# Reading a designed interface on ClpS

The target is the ATP-dependent Clp protease adapter protein ClpS, from Myxococcia.

Target sequence: MPKKEGALERDLQTLDKPKVQRPRLYEVLLHNDDYTTQEFVVYVLMRFFHHDAAKARQIMLHVHTRGVGVAGVFTYEVAETKAQQTIRFAREHEMPLQASIRAQEGSGGGEGSADGGGRA

Starting binder, 80 residues: QEEELEEWSLEELEEYLKFLQRMARAVQNRIDRLAAKAEEEDEEEAAKLLKKIRQLAKFLRHLRKEIRNTKREIRRRRRQ

In silico complex, binder last:
Amino acid sequence: MPKKEGALERDLQTLDKPKVQRPRLYEVLLHNDDYTTQEFVVYVLMRFFHHDAAKARQIMLHVHTRGVGVAGVFTYEVAETKAQQTIRFAREHEMPLQASIRAQEGSGGGEGSADGGGRA
Amino acid sequence: QEEELEEWSLEELEEYLKFLQRMARAVQNRIDRLAAKAEEEDEEEAAKLLKKIRQLAKFLRHLRKEIRNTKREIRRRRRQ
Repeated sequence: MPKKEGALERDLQTLDKPKVQRPRLYEVLLHNDDYTTQEFVVYVLMRFFHHDAAKARQIMLHVHTRGVGVAGVFTYEVAETKAQQTIRFAREHEMPLQASIRAQEGSGGGEGSADGGGRA
Repeated sequence: QEEELEEWSLEELEEYLKFLQRMARAVQNRIDRLAAKAEEEDEEEAAKLLKKIRQLAKFLRHLRKEIRNTKREIRRRRRQ
């Protein structure tokens, strides 16, 4: 009694997870203060967040003028690690730079905005 | 720290080196300006400037170490 082998394999093997899961993303925020030097912030953004110098300077100026800015976007565990890495490094240099994370609006759940215009 | 640099491309390392060198110069220049200003201020203000200078000097030592590490990694990659 031959069965339709292709159909059977699809019934059980096609649970290959066709739906794409996108993890919720988190922004790492840097907060302005009057004592952390601008050079230090730019360095942190390049070294720990992998921005080029122009972008790092742009973010530093944004933090300075707006009080807070996004240093980068990562999965939860990476974002938390980056924030703690930043805080620890700052304290080693006696800088009060503060970092935090927050969920990125519109991330997670598979409803990503497909904006192709992102620049680092 | 060196393991993270090993994950960077050669192009990223070369850009990073140029950045580090420019920043080290900028930090040194800021230290020099603060030192000159501290000579002109009263004791209380001079003490605040000296504290800032000590923070920046510590950071400058870090930058110089990172410059050495980055140069070493670039040389390693170029031998391949």

The structures and the effect of every change below are computed, inferred from how a structure prediction model judges the interface; none of it is measured.

## Across helices 2 and 3

What happens when two neighbouring binder side chains change together, M23F+F59L? In the starting design, M23 on helix 2 packs against the target's E39, V42 and Y43, while F59 on helix 3 packs against E39, F40, Y43 and H93. The double mutant is predicted to boost binding by a large margin, so both changes are carried forward. F23 now rests on E39, F40 and Y43, and L59 keeps F40 and H93. The binder also shifts, and Y16 gains packing on Y43 and M46. An aromatic ring at 23 probably suits this partly aromatic surface, but the two changes came together and neither can claim the credit.

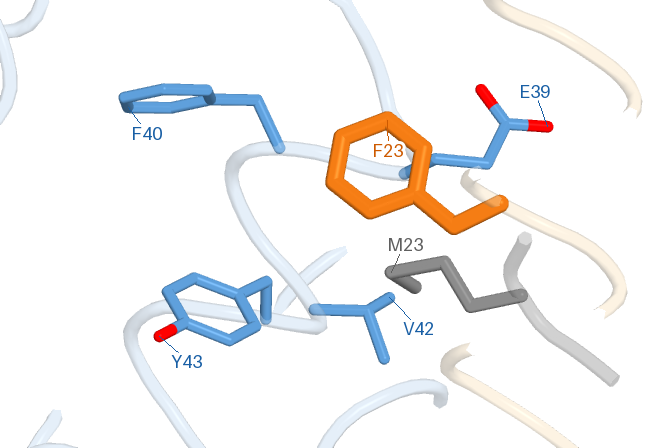
Close-up of M23F, with the old side chain in gray, the new one in orange and the target's E39, F40, V42 and Y43 in blue. Each close-up shows one of several predicted models, with close polar atoms joined by dashes; some don't hold up in repeat predictions, and the text doesn't count them.

Helix 3 also carries H62, which hydrogen-bonds to the target's Y43 and packs on F89. Could another polar side chain do the same work, as in H62Q? The model says no: this is a far poorer predicted binder, and H62 stays. Q62 still packs on F89, but the hydrogen bond to Y43 is gone. Glutamine is polar yet has no ring, and losing that bond is the likeliest cost.

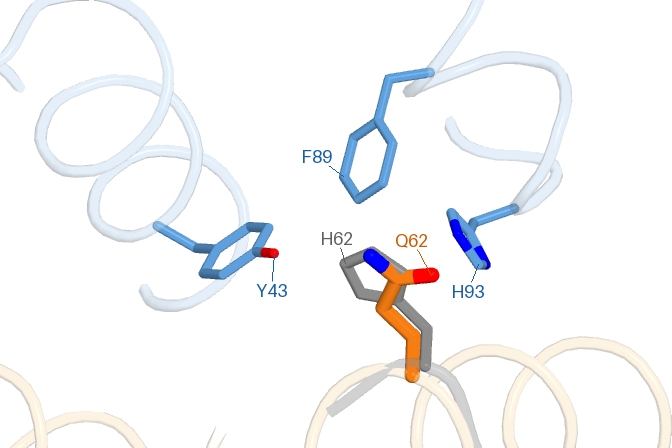
Close-up of H62Q, with the target's Y43, F89 and H93.

## The start of helix 2

Now consider Y16, which packs on the target's Y43, M46 and R47. What if this large aromatic side chain becomes a small polar one, Y16N? Predicted binding is greatly diminished, and the best design so far keeps its tyrosine. The model no longer places the binder reliably, so there are no new contacts to interpret. Presumably asparagine is too small and too polar to replace the ring's packing.

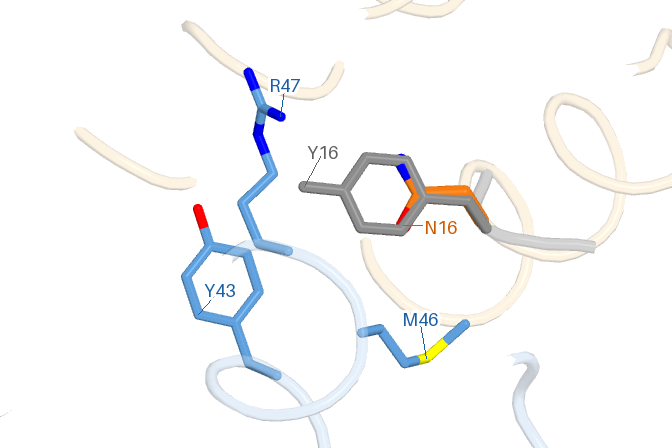
Close-up of Y16N, laid onto the earlier design's pose, with the target's Y43, M46 and R47.

Next door, the side chain of E15 hydrogen-bonds to the backbone of the target's A53 and packs on that residue. Over on helix 3, E66 forms a salt bridge with the target's R47. What does E15I+E66A do to these two polar contacts? The double mutant is a far poorer predicted binder, and neither change is kept. Again the model settles on no dependable arrangement. Neither isoleucine nor alanine has a side chain that can hydrogen-bond or carry charge, which probably hurts, though the pair can't tell us which loss matters more.

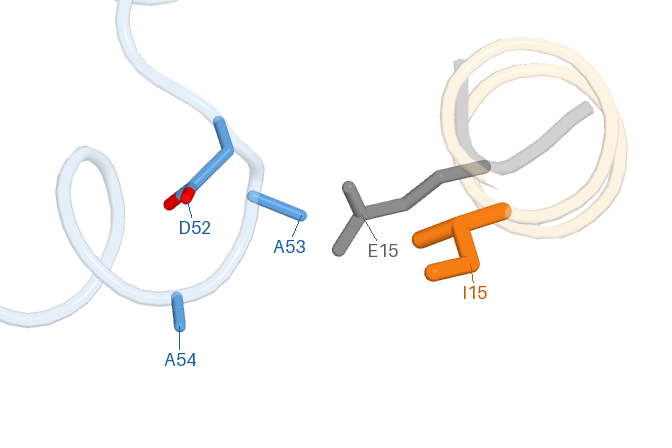
Close-up of E15I, with the target's D52, A53 and A54.

Suppose the acid at position 15 is kept but shortened: E15D. Does the contact with the target's A53 survive? This mutant is predicted to boost binding, a plain gain though not a dramatic one, and D15 joins the best design so far. Its side chain still hydrogen-bonds to the backbone of A53, while the packing on A53 is no longer seen. The contacts show what is preserved, but not why the shorter acid does better.

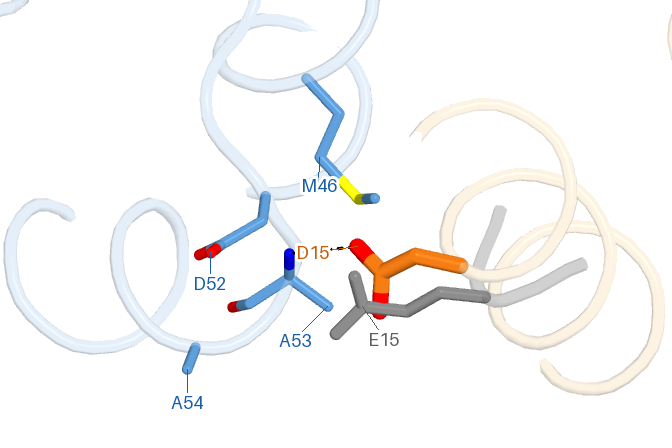
Close-up of E15D, with the target's M46, D52, A53 and A54.

With D15 in place, Y16 packs on the target's Y43, M46 and R47 and also hydrogen-bonds to R47. Does Y16N fare differently in this new setting? It is once more predicted to diminish binding severely, so Y16 remains. No trustworthy placement emerges for N16. The likely reason is unchanged: a small polar side chain gives up the aromatic packing.

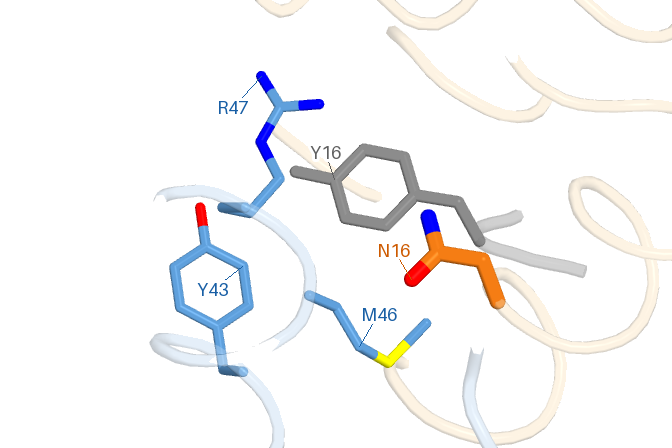
Close-up of Y16N in the design carrying D15, with the target's Y43, M46 and R47.

## From the N-terminal loop to the middle of helix 2

W8 sits in a loop of the binder and packs on the target's H50. Would a smaller aromatic ring serve as well, as in W8F? Predicted binding falls sharply, and the tryptophan stays. F8 makes only marginal contact with M46 and H50, and new packing of the binder's E4 on R47 doesn't make up the difference. Being aromatic is apparently not enough here; the smaller ring probably covers less of the target.

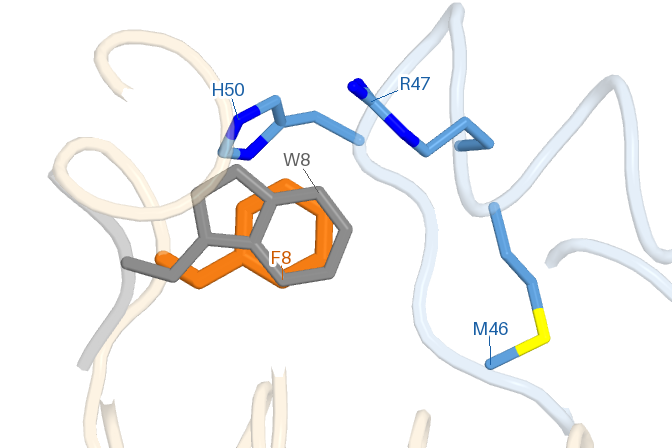
Close-up of W8F, with the target's M46, R47 and H50.

Back on helix 2, F23 packs on the target's E39, F40 and Y43. Can a ring that is more polar take its place, as in F23H? This is a much poorer predicted binder, and phenylalanine is retained. The model moves the binder to a different pose, where H23 hydrogen-bonds to T37 and packs on T37, F40 and M95. Histidine's polarity is a plausible reason that it fails to hold the original packing.

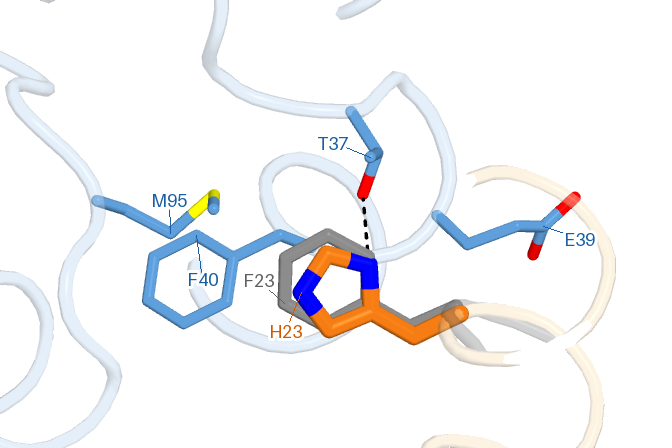
Close-up of F23H, the old binder laid onto the new pose, with the target's T37, E39, F40 and M95.

What about the very first residue, Q1, which has no lasting contact with the target? Does a positive charge there, Q1K, find something to hold? Predicted binding is essentially unchanged, so Q1 stays. K1 only grazes the target's Q85, and elsewhere the binder's E12 picks up a hydrogen bond to H50. Neither seems to count for much in the prediction.

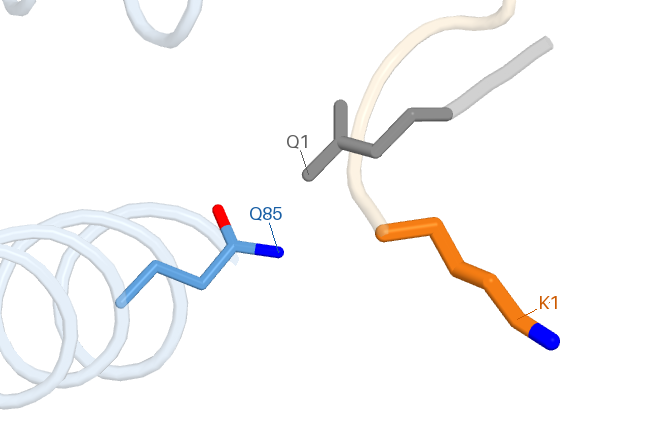
Close-up of Q1K, the old binder laid onto the new pose, with the target's Q85.

Now pair a familiar change with a new one: Y16N+Q55R. Y16 packs on the target's Y43, M46 and R47 and hydrogen-bonds to R47, while Q55 on helix 3 packs on E94. Might an arginine, opposite in charge to E94, alter the picture? The double mutant is a far poorer predicted binder, and both changes are dropped. With no reliable placement, any attraction between R55 and E94 can't be judged. Since Y16N alone already does this much harm, the result says little about Q55R.

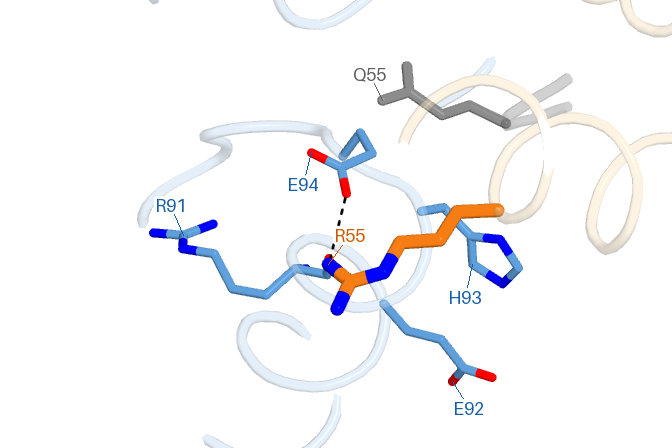
Close-up of Q55R, with the target's R91, E92, H93 and E94.

Return to F23 and its packing on the target's E39, F40 and Y43. What if the ring gives way to a small acid, F23D? Binding is predicted to weaken greatly, and F23 is kept. The model offers no dependable pose. Aspartate can't supply the nonpolar packing, and its negative charge would probably sit poorly near E39, which is negative too.

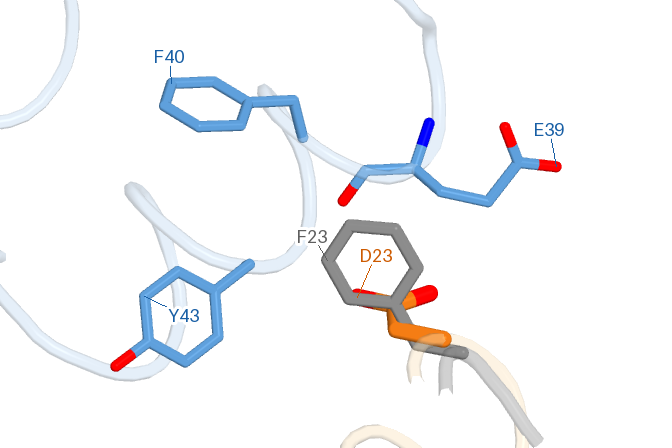
Close-up of F23D, laid onto the earlier design's pose, with the target's E39, F40 and Y43.

And if the first residue becomes arginine instead, Q1R? Q1 still has no lasting contact to lose. The mutant is predicted to bind about as well as the best design so far, which stands as it was. R1 finds no stable partner on the target either, which fits the flat result.

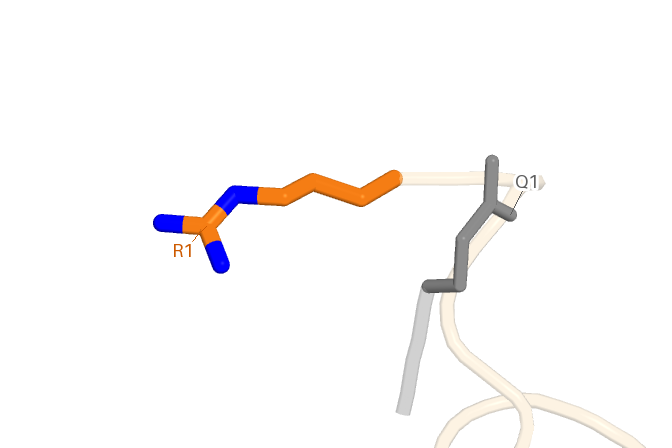
Close-up of Q1R, the old binder laid onto the new pose, with no target residue close enough to be drawn.

## Along helix 2 and out to the edges

F19 packs on four target residues: E39, V42, Y43 and M46. Can a branched nonpolar side chain replace the ring, as in F19I? It is a far poorer predicted binder, and F19 stays. I19 keeps V42 and M46 but loses E39 and Y43, and D15 loses its hydrogen bond to the backbone of A53. New contacts appear, including a salt bridge from the binder's R22 to E39, yet they don't compensate. The smaller side chain without a ring probably fills the site less well.

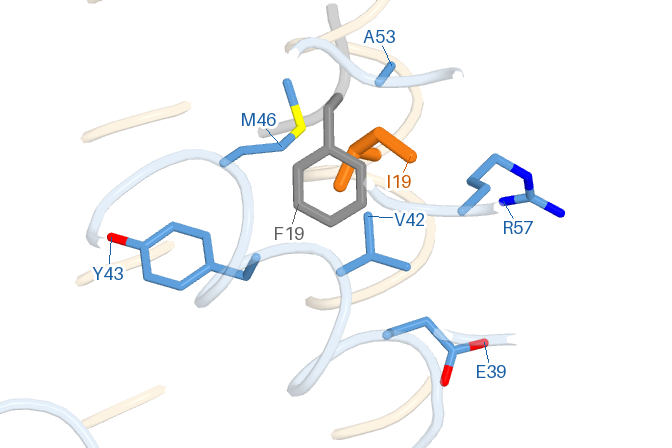
Close-up of F19I, with the target's E39, V42, Y43, M46, A53 and R57.

Does going smaller still, F19V, tell the same story? The phenylalanine it replaces touches those same four residues. Binding is again predicted to drop steeply, and the change is set aside. V19 reaches only V42 and M46, the binder shifts, and D15 again loses A53. Hydrogen bonds gained by the binder's E3, to H50, and R30, to the backbone of Y35, are no rescue. Lost bulk and aromaticity remain the likely cause.

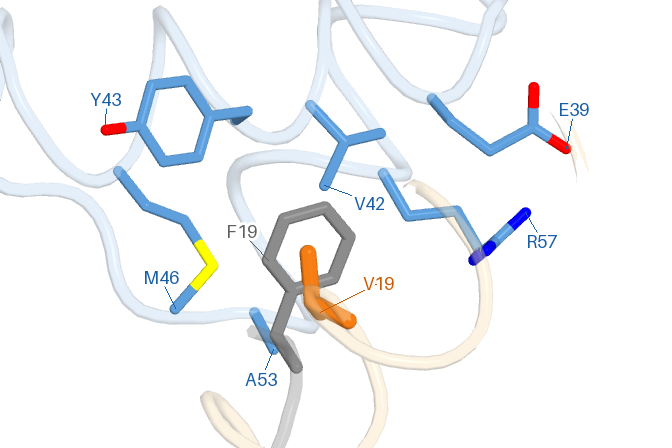
Close-up of F19V, with the target's E39, V42, Y43, M46, A53 and R57.

Take two acids and make both aromatic: E4Y+E66F. E4 on helix 1 has no lasting contact with the target, whereas E66 forms its salt bridge with R47. The double mutant is predicted to bind far less well, and both acids remain. No pose is reliable enough to read. Losing the negative charge opposite R47 may be part of the reason, but E4Y could contribute too.

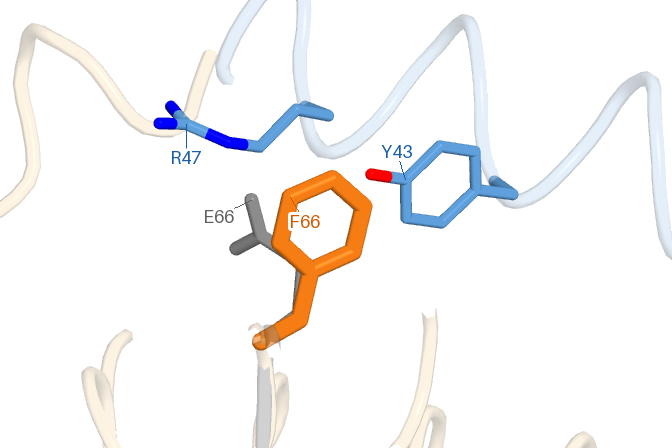
Close-up of E66F, laid onto the earlier design's pose, with the target's Y43 and R47.

If F23 needs to be nonpolar, is leucine enough? F23L replaces a ring that packs on the target's E39, F40 and Y43. It is a much poorer predicted binder, so the ring stays. L23 retains E39 and Y43 but not F40, and the binder shifts. Y16 loses Y43, L59 loses H93 and D15 loses its bond to A53, while V27 and R30 gain contacts with E39. Greasiness alone appears insufficient; the aromatic ring probably matters.

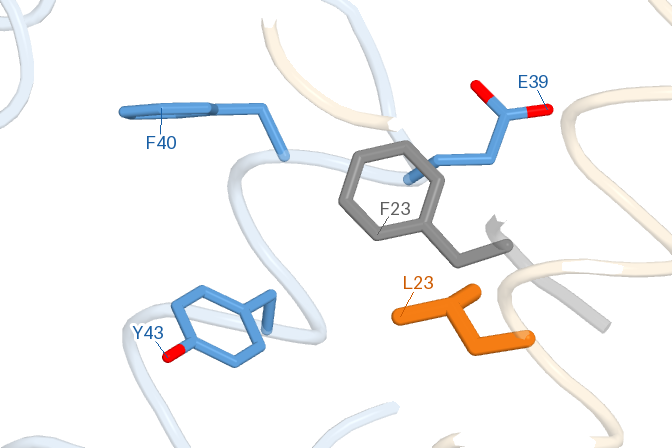
Close-up of F23L, with the target's E39, F40 and Y43.

What of Y16N+E66F, which alters two binder residues that both meet the target's R47? Y16 packs on it and hydrogen-bonds to it, besides packing on Y43 and M46; E66 supplies the salt bridge. Predicted binding collapses by a wide margin, and neither change is adopted. The pose is too uncertain to show new contacts. Y16N is enough to explain the loss, so E66F's share stays unknown.

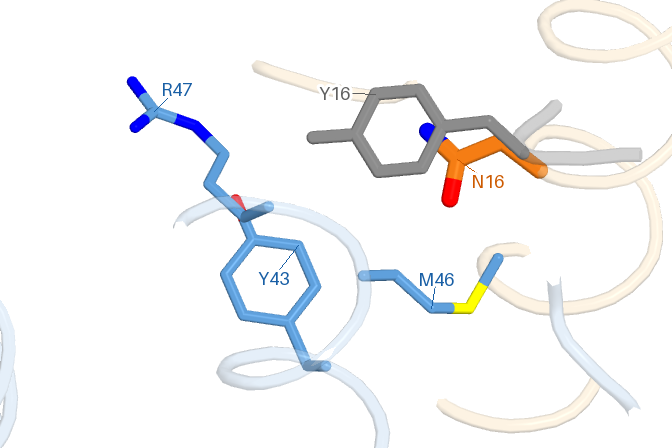
Close-up of Y16N, with the target's Y43, M46 and R47.

Finally, what does E4 contribute on its own, if E4A trims it back? It has no lasting contact with the target. The mutant is predicted to perform about the same, and the best design so far is left as it was. A4 makes no lasting contact either, so there is little for the change to gain or lose.

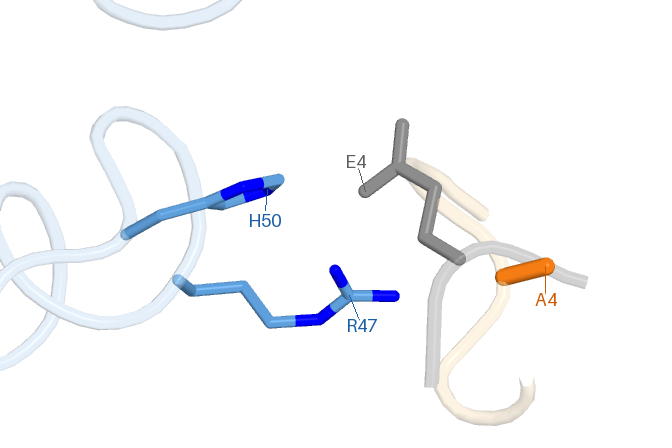
Close-up of E4A, with the target's R47 and H50.

The overall best is therefore the starting design with M23F+F59L+E15D, predicted to bind far better than the start.

Final binder: QEEELEEWSLEELEDYLKFLQRFARAVQNRIDRLAAKAEEEDEEEAAKLLKKIRQLAKLLRHLRKEIRNTKREIRRRRRQ

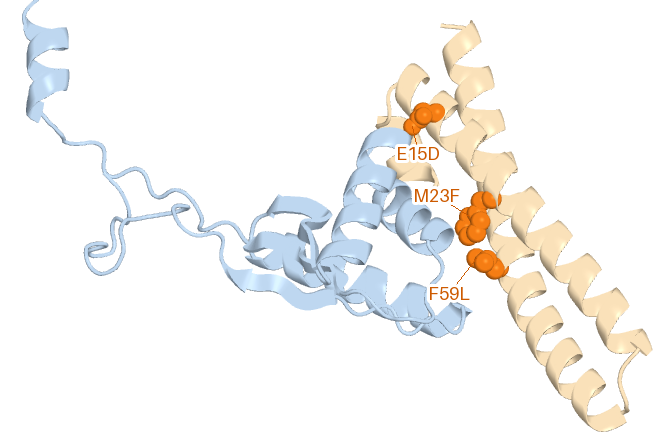
The whole final complex, with the target in pale blue, the binder in pale orange and the side chains that differ from the start as orange spheres.

## What this target wants from a binder

The predictions favor a helix 2 that presents aromatic side chains to the target's E39, F40, V42, Y43 and M46. F19 and F23 do most of this: isoleucine and valine fall short at 19, as do histidine, aspartate and leucine at 23. Y16 extends the surface toward R47, and asparagine fails there every time. W8 is favored over phenylalanine beside H50.

Around this core, polar groups need particular partners. Position 15 favors a short acid that reaches the backbone of A53, and H62 is favored over glutamine for its link to Y43. An acid at 66 suits the positive R47, though its replacements were only ever tried alongside other changes. L59 belongs to the best design, but its own effect was never separated from that of F23.

What to avoid, then, is shrinking the aromatic residues or making them polar, and giving up the polar contacts at 15 and 62. Positions 1 and 4 look tolerant in the single changes tried, and offer little to gain.